The antibody covers a patch of a translation elongation factor-like protein where an exposed loop presents a histidine between two glutamates. Beside that loop lies a greasier stretch of tyrosine, isoleucine and valine.

Target sequence: MANTKLGTITHYYDKIGVGVVDVLAPIKVGDKVKITGSNEFEQEITSMQIEHENIDTAKKGDQVGLKIDQSVKEGDELYKIK

Starting antibody Fv: VH: QVQLQQSGADLVRPGASVKLSCTASGFTITKSFIHWVKQRPEQGLEWIGRIRPADGDTKYAPKFQDKATLTADTSSNTAYLQLSSLTSEDTAVYYCGRGGSMSSWGQGTTLTVSS VL: DIVMTQSQKLMSTSVGDRVSITCKASQIVGYDLAWYQQKPGQSPKPLIYLAFIRHTGVPDRFTGSGSGTDFTLTINNVQSDDLADYFCLQYNNKLKTFGAGTKLELK

Folding the sequences together gives this model.
Amino acid sequence: MANTKLGTITHYYDKIGVGVVDVLAPIKVGDKVKITGSNEFEQEITSMQIEHENIDTAKKGDQVGLKIDQSVKEGDELYKIK
Amino acid sequence: QVQLQQSGADLVRPGASVKLSCTASGFTITKSFIHWVKQRPEQGLEWIGRIRPADGDTKYAPKFQDKATLTADTSSNTAYLQLSSLTSEDTAVYYCGRGGSMSSWGQGTTLTVSS
Amino acid sequence: DIVMTQSQKLMSTSVGDRVSITCKASQIVGYDLAWYQQKPGQSPKPLIYLAFIRHTGVPDRFTGSGSGTDFTLTINNVQSDDLADYFCLQYNNKLKTFGAGTKLELK
């Protein structure tokens, strides 16, 4: 199953569970994603921020903060499910 | 190299309007939010509002709802703060800033309202 | 409106000291708190965001701590260059509000 790569984690604030993601394809709040790399798990995107402001949709080229459910590292990747 | 360059000092009469500018370099304002802040010595810093230049969405503090209008021109990478019906209470330094945590600040524009 | 209270308006210190500047929010703001330094005639300089994360170029002697409603900016080994006004900003999803500031001066 070829899943669309949505982005790459460029930084992780583990104290607050936020991953900074360089966006490669559109992401919407409510999307279900798979994270791969140092860890592998699935989650729903429950919130996104650009520069500490909430947004509903991100596009290619954006840098967004995402609430990440489990531990990740720089270089981990996000893929869209379904 | 992120910079927010604000327009120069202005002296205006009561009752007039003024439009202050904030031009970004080192980033594209359509990928961010631009905030505006008023500073007076005795009253400290007051958040005026913010604009999302990508779609023109604005939010204002209640105190500034009828005083301030935020706009942006994406082609010039510039945000604007318009202040209307000026009074002496509008004499202040006005700053623009990048993002919700105001990670970058312009140099400030001094506005003087005097008869 | 979330009121940000900096209980000390003026603090006197000596070079080499450790000082703690506090900021209290009237409602929970989580980690959405920033600290700024401002010297006369200058725009504010960002120090800390997300309550504890230093901006690039800010010396290690500046640390932020706290969450929820109670926040502290600690300056270790105070230098003469650190004499300035310090203020906090909450930027939770509500209206943004600033503390009134704390002036740090030498004894």

All structures and binding outcomes here come from computation, and none has been measured. Numbering is sequential along each chain. Antibody residues are marked heavy or light, and all others belong to the target.

At the start, target E51 forms a salt bridge with heavy R98 and hydrogen bonds with heavy S32 and the backbone of heavy G100. Target E53 pairs with heavy R50 and light K96, supported by heavy F33 and heavy H35. Between them, target H52 nestles against both chains, while the light chain also covers Y13, K15 and I16. This starting design is the first running best.

## Design 1: light N93E

What happens when light N93E adds a negative charge to CDR-L3?

Result: The modelled interface is about as good as before. The asparagine only grazes target N54, and the glutamate finds no lasting partner. Elsewhere, heavy S32 gains packing against E51, but the starting design remains the running best.

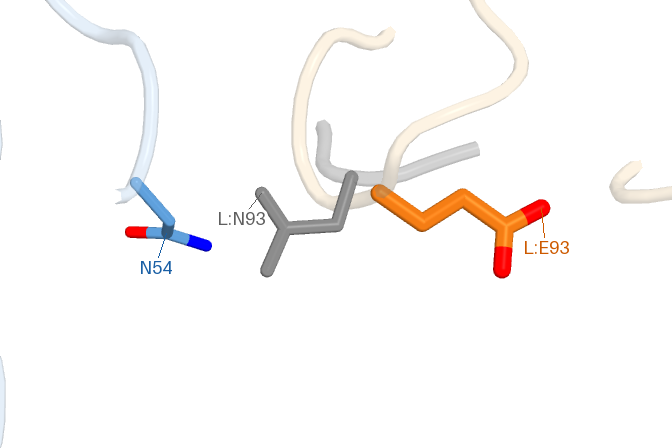
Light N93E near target N54, with the old side chain in gray, the new one in orange and the target in blue. In every panel, a dashed line is a polar contact in that particular model; some don't hold up in repeat predictions, and the text doesn't count them.

## Design 2: light Y49L and K96R

How do light Y49L in the framework and light K96R in CDR-L3 fare together?

Result: The calculation disfavors them. Light Y49 hydrogen-bonds to target Y13 and rests against H52, while light K96 bridges to E53. The variant has no reliable predicted placement, so its contacts are unknown. Leucine lacks the hydroxyl and arginine is bulkier than lysine, and either could matter.

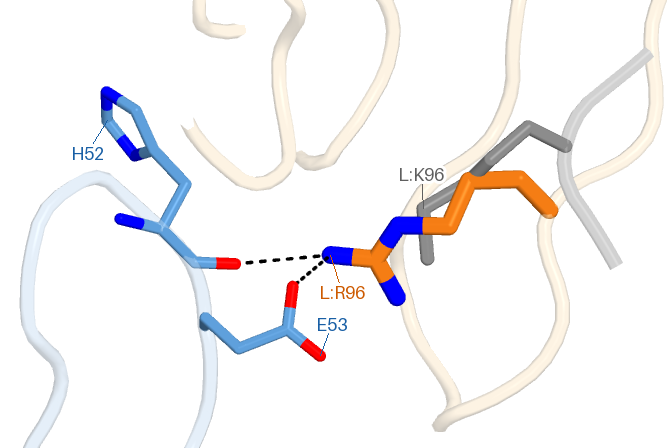
Light K96R with target H52 and E53.

## Design 3: light Y31I and Y91F

What follows from replacing two tyrosines, through light Y31I in CDR-L1 and light Y91F in CDR-L3?

Result: A predicted loss. In the running best, light Y31 lies against target K15 and I16, and light Y91 against H52. The model cannot place the variant with confidence. Both replacements are hydrophobic, so ring shape or a hydroxyl may count for more here than greasiness.

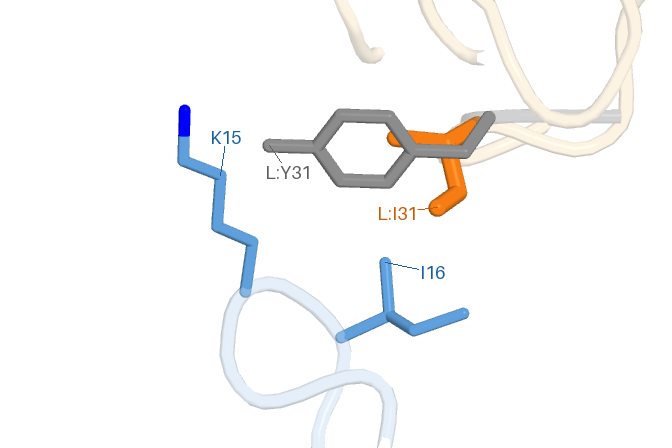
Light Y31I beside target K15 and I16.

## Design 4: heavy R52V and S101H

What do heavy R52V in CDR-H2 and heavy S101H in CDR-H3 do?

Result: The modelled interface deteriorates sharply. Heavy R52 only skims target I50, I55 and T57, whereas heavy S101 sits against H52. A histidine ring may crowd that spot, but the variant's position is uncertain and the lost arginine could also contribute.

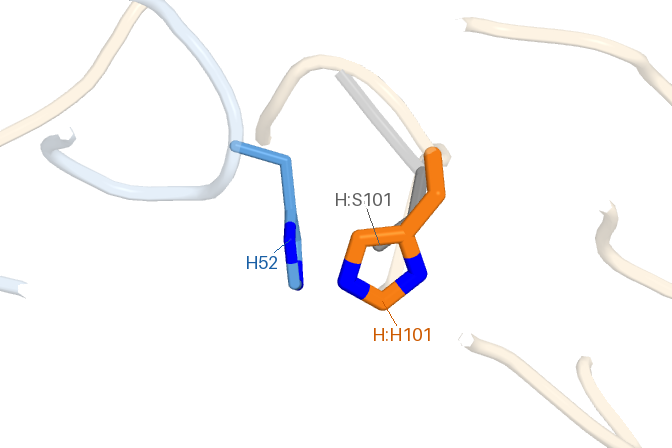
Heavy S101H near target H52, with the variant laid onto the earlier design's pose.

## Design 5: heavy R98P and G100L

How does CDR-H3 respond to heavy R98P and heavy G100L?

Result: This design is far less likely to bind, by the model. Both original residues hold target E51, the arginine by charge and the glycine backbone to backbone. No dependable complex emerges. Proline cannot supply the salt bridge, and leucine may distort a turn that glycine allows.

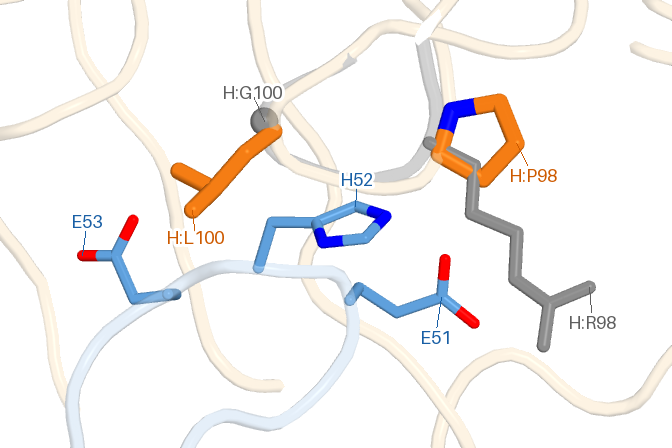
Heavy G100L and R98P with target E51, H52 and E53.

## Design 6: light L50P and Y91P

What if light L50P and light Y91P put prolines into CDR-L2 and CDR-L3?

Result: The modelled interface deteriorates. Both original side chains flank target H52, and light L50 also meets I16. The new arrangement is unresolved, but prolines would plausibly reduce this packing while constraining both loops.

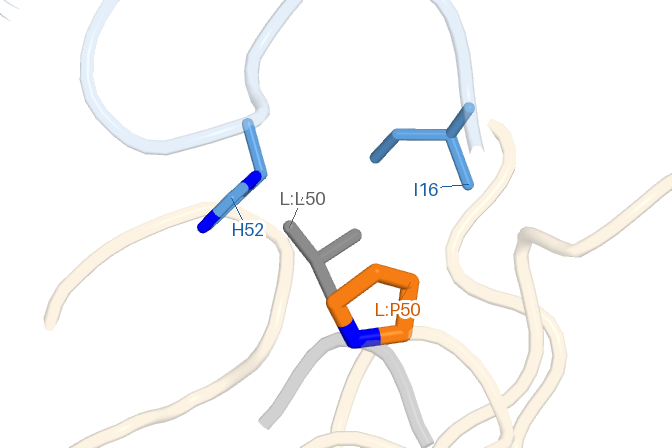
Light L50P next to target I16 and H52.

## Design 7: heavy G100H and light F52Q

Where do heavy G100H in CDR-H3 and light F52Q in CDR-L2 lead?

Result: To a large predicted loss. Heavy G100 bonds to the backbone of target E51, and light F52 covers K15 and I16. The variant cannot be placed reliably. As in design 5, there may be little room for a side chain at the glycine, though neither design tests that alone.

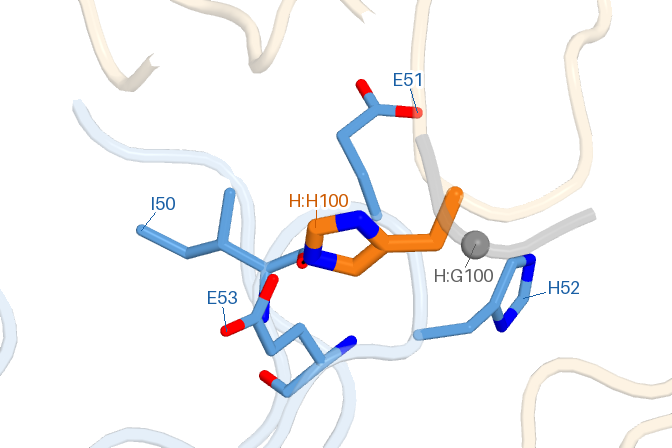
Heavy G100H with target I50, E51, H52 and E53.

## Design 8: heavy A54R and D55N

What comes of making CDR-H2 more positive with heavy A54R and heavy D55N?

Result: The modelled interface improves, and both mutations enter the running best. Neither original residue has a steady target contact. Heavy R54 now forms a salt bridge with target D62 and lies along K59, despite their like charges. That bridge is a plausible source of the gain, although heavy N55, still without a partner, could help by removing a negative charge.

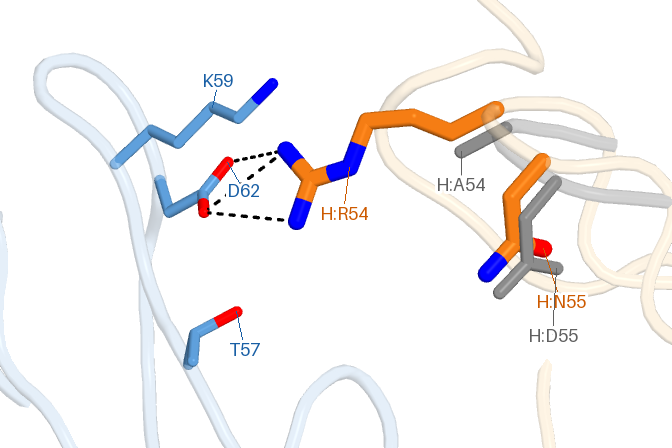
Heavy A54R and D55N near target T57, K59 and D62.

## Design 9: heavy R54H and light Y31Q

How does the new running best take heavy R54H with light Y31Q?

Result: The calculation strongly disfavors the pair. Heavy H54 still touches target K59 but loses the bridge to D62. Light Q31 merely brushes I16, where tyrosine covers both K15 and I16. Either loss may be responsible, and a new hydrogen bond from heavy R52 to the backbone of T57 does not compensate.

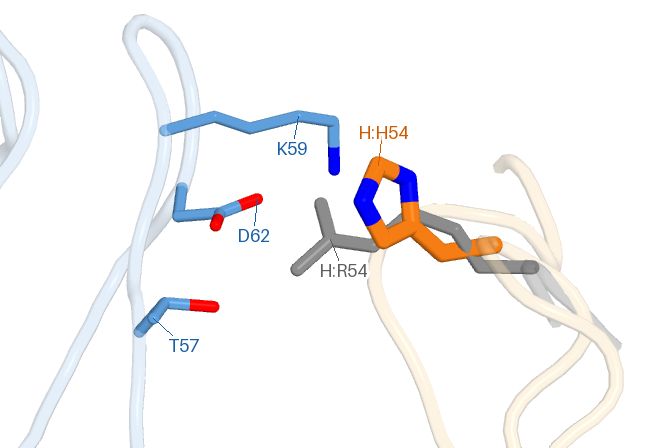
Heavy R54H with target T57, K59 and D62.

## Design 10: heavy K31H, S32N and R52Q

What is the effect of heavy K31H and heavy S32N in CDR-H1, together with heavy R52Q?

Result: A large predicted loss. Heavy S32 hydrogen-bonds to target E51, while heavy K31 and heavy R52 make only glancing contact. With no trustworthy structure for the variant, the cause stays open: asparagine may fit poorly, or losing positive charge near an acidic loop may hurt.

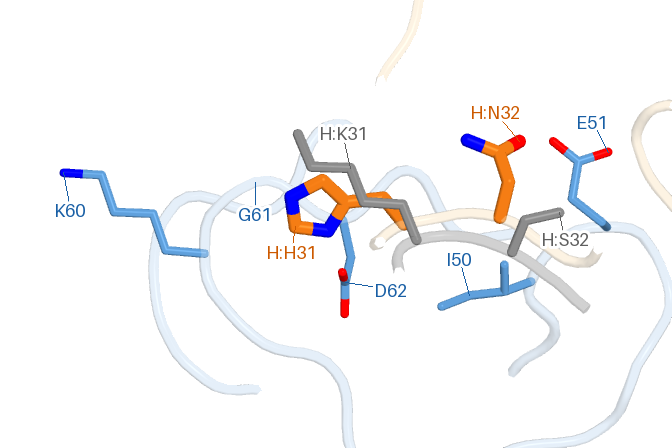
Heavy K31H and S32N with target I50, E51, K60, G61 and D62.

## Design 11: light N93S

Does a smaller side chain, light N93S, make a difference?

Result: The prediction is essentially unchanged, and the running best stays. Neither asparagine nor serine holds a steady contact here. Together with design 1, this suggests a tolerant position at the rim.

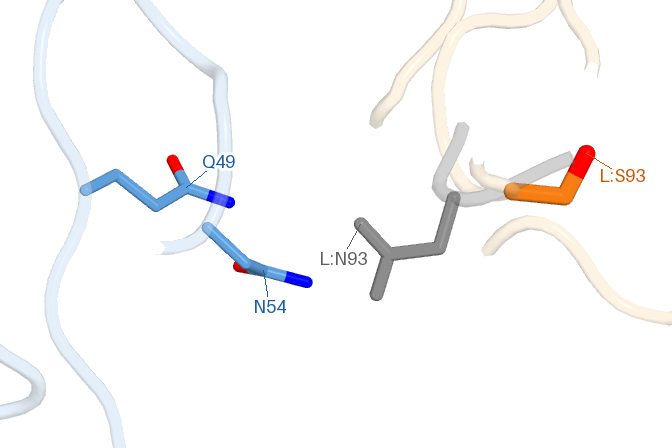
Light N93S near target Q49 and N54.

## Design 12: heavy S32N and R52V, light I53V

What happens when heavy S32N and heavy R52V join light I53V in CDR-L2?

Result: By the model, binding becomes much less likely. The mutations alter the serine bonded to target E51, the arginine skimming I50, I55 and T57, and the isoleucine resting on Y13. The new contacts cannot be read with confidence. Every design replacing heavy R52 suffers a large predicted loss, but always alongside other mutations.

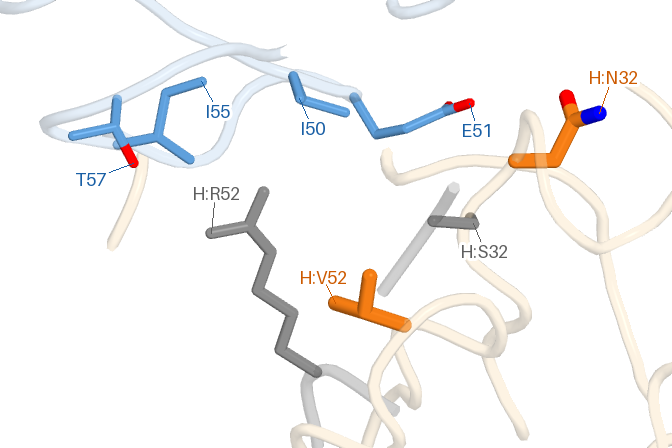
Heavy S32N and R52V with target I50, E51, I55 and T57.

## Design 13: light L50W

What does a larger side chain, light L50W, do in CDR-L2?

Result: It brings a predicted gain and joins the running best. Leucine reaches target I16 and H52. Tryptophan keeps both, extends to Y13 and V18, and hydrogen-bonds to Q49. Its broad ring and NH group appear to suit a greasy patch with a polar edge.

Elsewhere, light D32 gains a hydrogen bond to Q49, heavy S101 gains one to H52, and heavy S32 settles against E51. Heavy F33 loses its packing with I55, as does heavy R98 with E51.

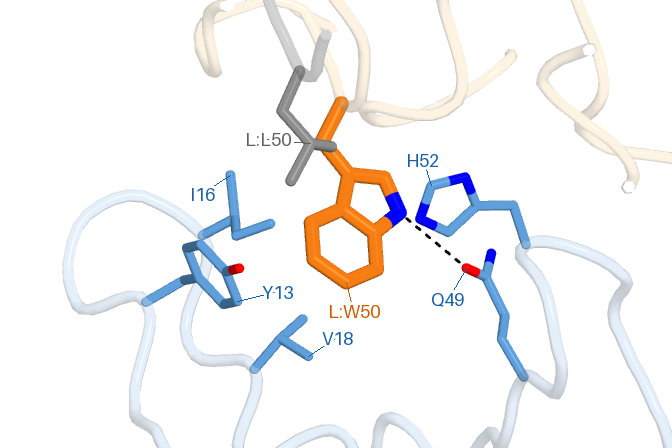
Light L50W among target Y13, I16, V18, Q49 and H52.

## Design 14: light N92H

How does light N92H in CDR-L3 compare?

Result: The calculation finds little difference, so the mutation is not kept. Both residues hydrogen-bond to target N54 through their own backbone, which probably explains why the swap matters so little.

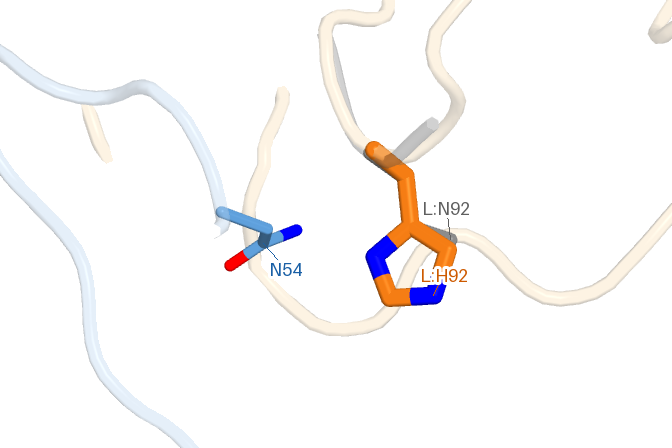
Light N92H beside target N54.

## Design 15: heavy K31S

What follows when heavy K31S shortens a CDR-H1 side chain?

Result: The modelled interface deteriorates. Lysine lightly touches target I50, E51 and G61, and serine still grazes I50 and E51. These faint contacts hardly explain the loss, though longer-range attraction to the target's acidic residues might.

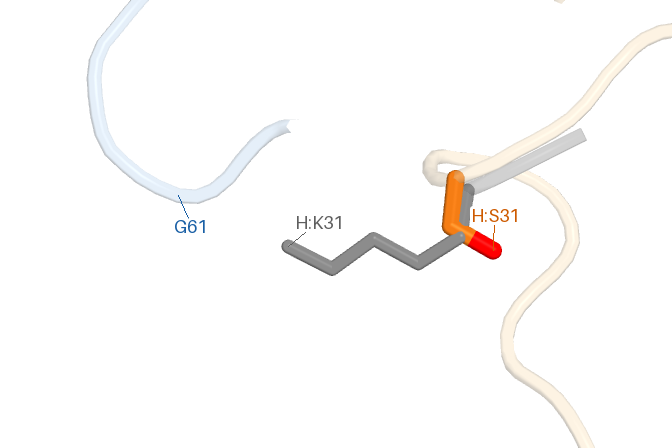
Heavy K31S near target G61.

## Design 16: light F52W, N92H and L95V

What about light F52W in CDR-L2, with light N92H and light L95V in CDR-L3?

Result: The calculation favors the combination, and all three pass into the running best. Light W52 leans on target I16 as phenylalanine does, light H92 keeps the backbone bond to N54, and light 95 has no steady contact either way. The new feature is a hydrogen bond from light D32 to N54, hinting at an indirect adjustment. Light N92H is neutral alone, and no single mutation can be credited.

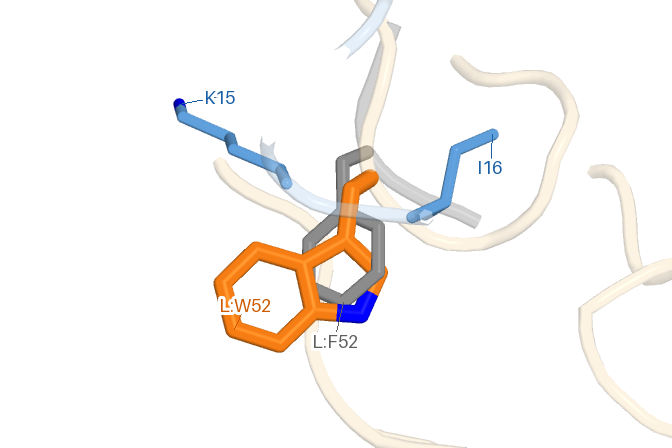
Light F52W with target K15 and I16.

## Design 17: heavy F33L, light W50Q and Y91T

What happens when heavy F33L, light W50Q and light Y91T replace three aromatic residues?

Result: The predicted loss is large. In the running best, heavy F33 lies against target I50 and E53, light W50 spans the greasy patch, and light Y91 flanks H52. The model finds no convincing placement for the variant, whose smaller side chains probably leave these surfaces poorly covered.

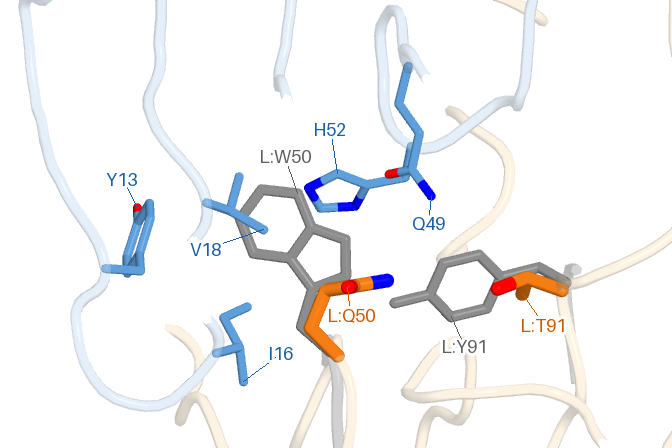
Light W50Q and Y91T, laid onto the earlier design's pose, with target Y13, I16, V18, Q49 and H52.

## Design 18: heavy R50H and S101L, light W52Y

How do heavy R50H in CDR-H2, heavy S101L and light W52Y fare?

Result: The modelled interface deteriorates greatly. Heavy H50 touches and hydrogen-bonds to target E53, but the salt bridge is gone. Heavy L101 still meets target H52, without serine's hydrogen bond, and light Y52 covers K15 as well as I16.

Elsewhere, heavy F33 regains I55 and heavy S32 loses its packing with E51. The bonds from light D32 to N54 and light Y49 to Y13 also disappear. The lost polar pairings seem to outweigh any added packing.

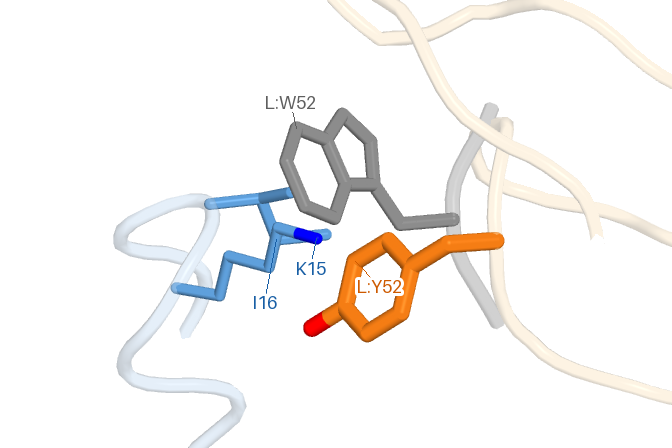
Light W52Y beside target K15 and I16.

## What this target wants

Design 16 is the overall best, with a confidently modelled interface and a large predicted gain over the start. It carries heavy A54R and D55N, plus light L50W, F52W, N92H and L95V.

Final sequence: VH: QVQLQQSGADLVRPGASVKLSCTASGFTITKSFIHWVKQRPEQGLEWIGRIRPRNGDTKYAPKFQDKATLTADTSSNTAYLQLSSLTSEDTAVYYCGRGGSMSSWGQGTTLTVSS VL: DIVMTQSQKLMSTSVGDRVSITCKASQIVGYDLAWYQQKPGQSPKPLIYWAWIRHTGVPDRFTGSGSGTDFTLTINNVQSDDLADYFCLQYHNKVKTFGAGTKLELK

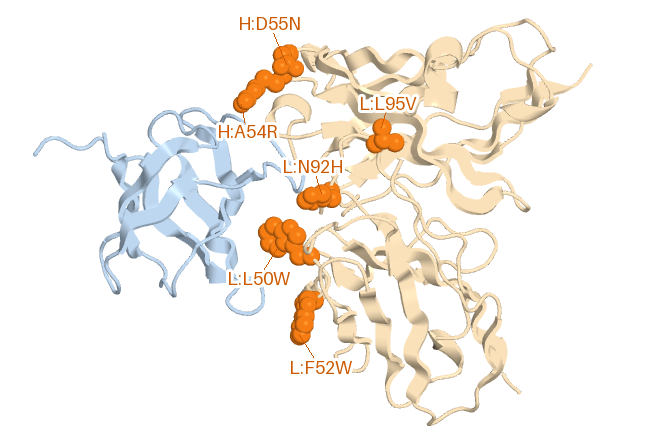
The final complex, with the target in pale blue, the antibody in pale orange and side chains that differ from the start as orange spheres.

The predictions favor positive side chains facing the target's acids: heavy R98 at E51, heavy R50 and light K96 at E53, and heavy R54 at D62. They also favor keeping heavy K31, despite its faint contacts. Close to the central loop, small residues appear to fit best, with heavy S32, G100 and S101 all making hydrogen bonds. Heavy H35 adds a bond to target E53, and light D32 reaches Q49 and N54.

Around these polar contacts, the model favors aromatic rings. The clearest case is light W50, tested alone, which spans target Y13, I16, V18 and H52. Light Y49 and light Y91 flank that histidine, light Y31 and light W52 cover I16, and heavy F33 meets I50 and E53. Light 93 appears to tolerate change.

The calculation disfavors designs that remove salt bridges, shrink the aromatic cover, enlarge the small residues or put proline into contacting loops. Those warnings come from combined mutations, so they are firmer as a pattern than for any one position.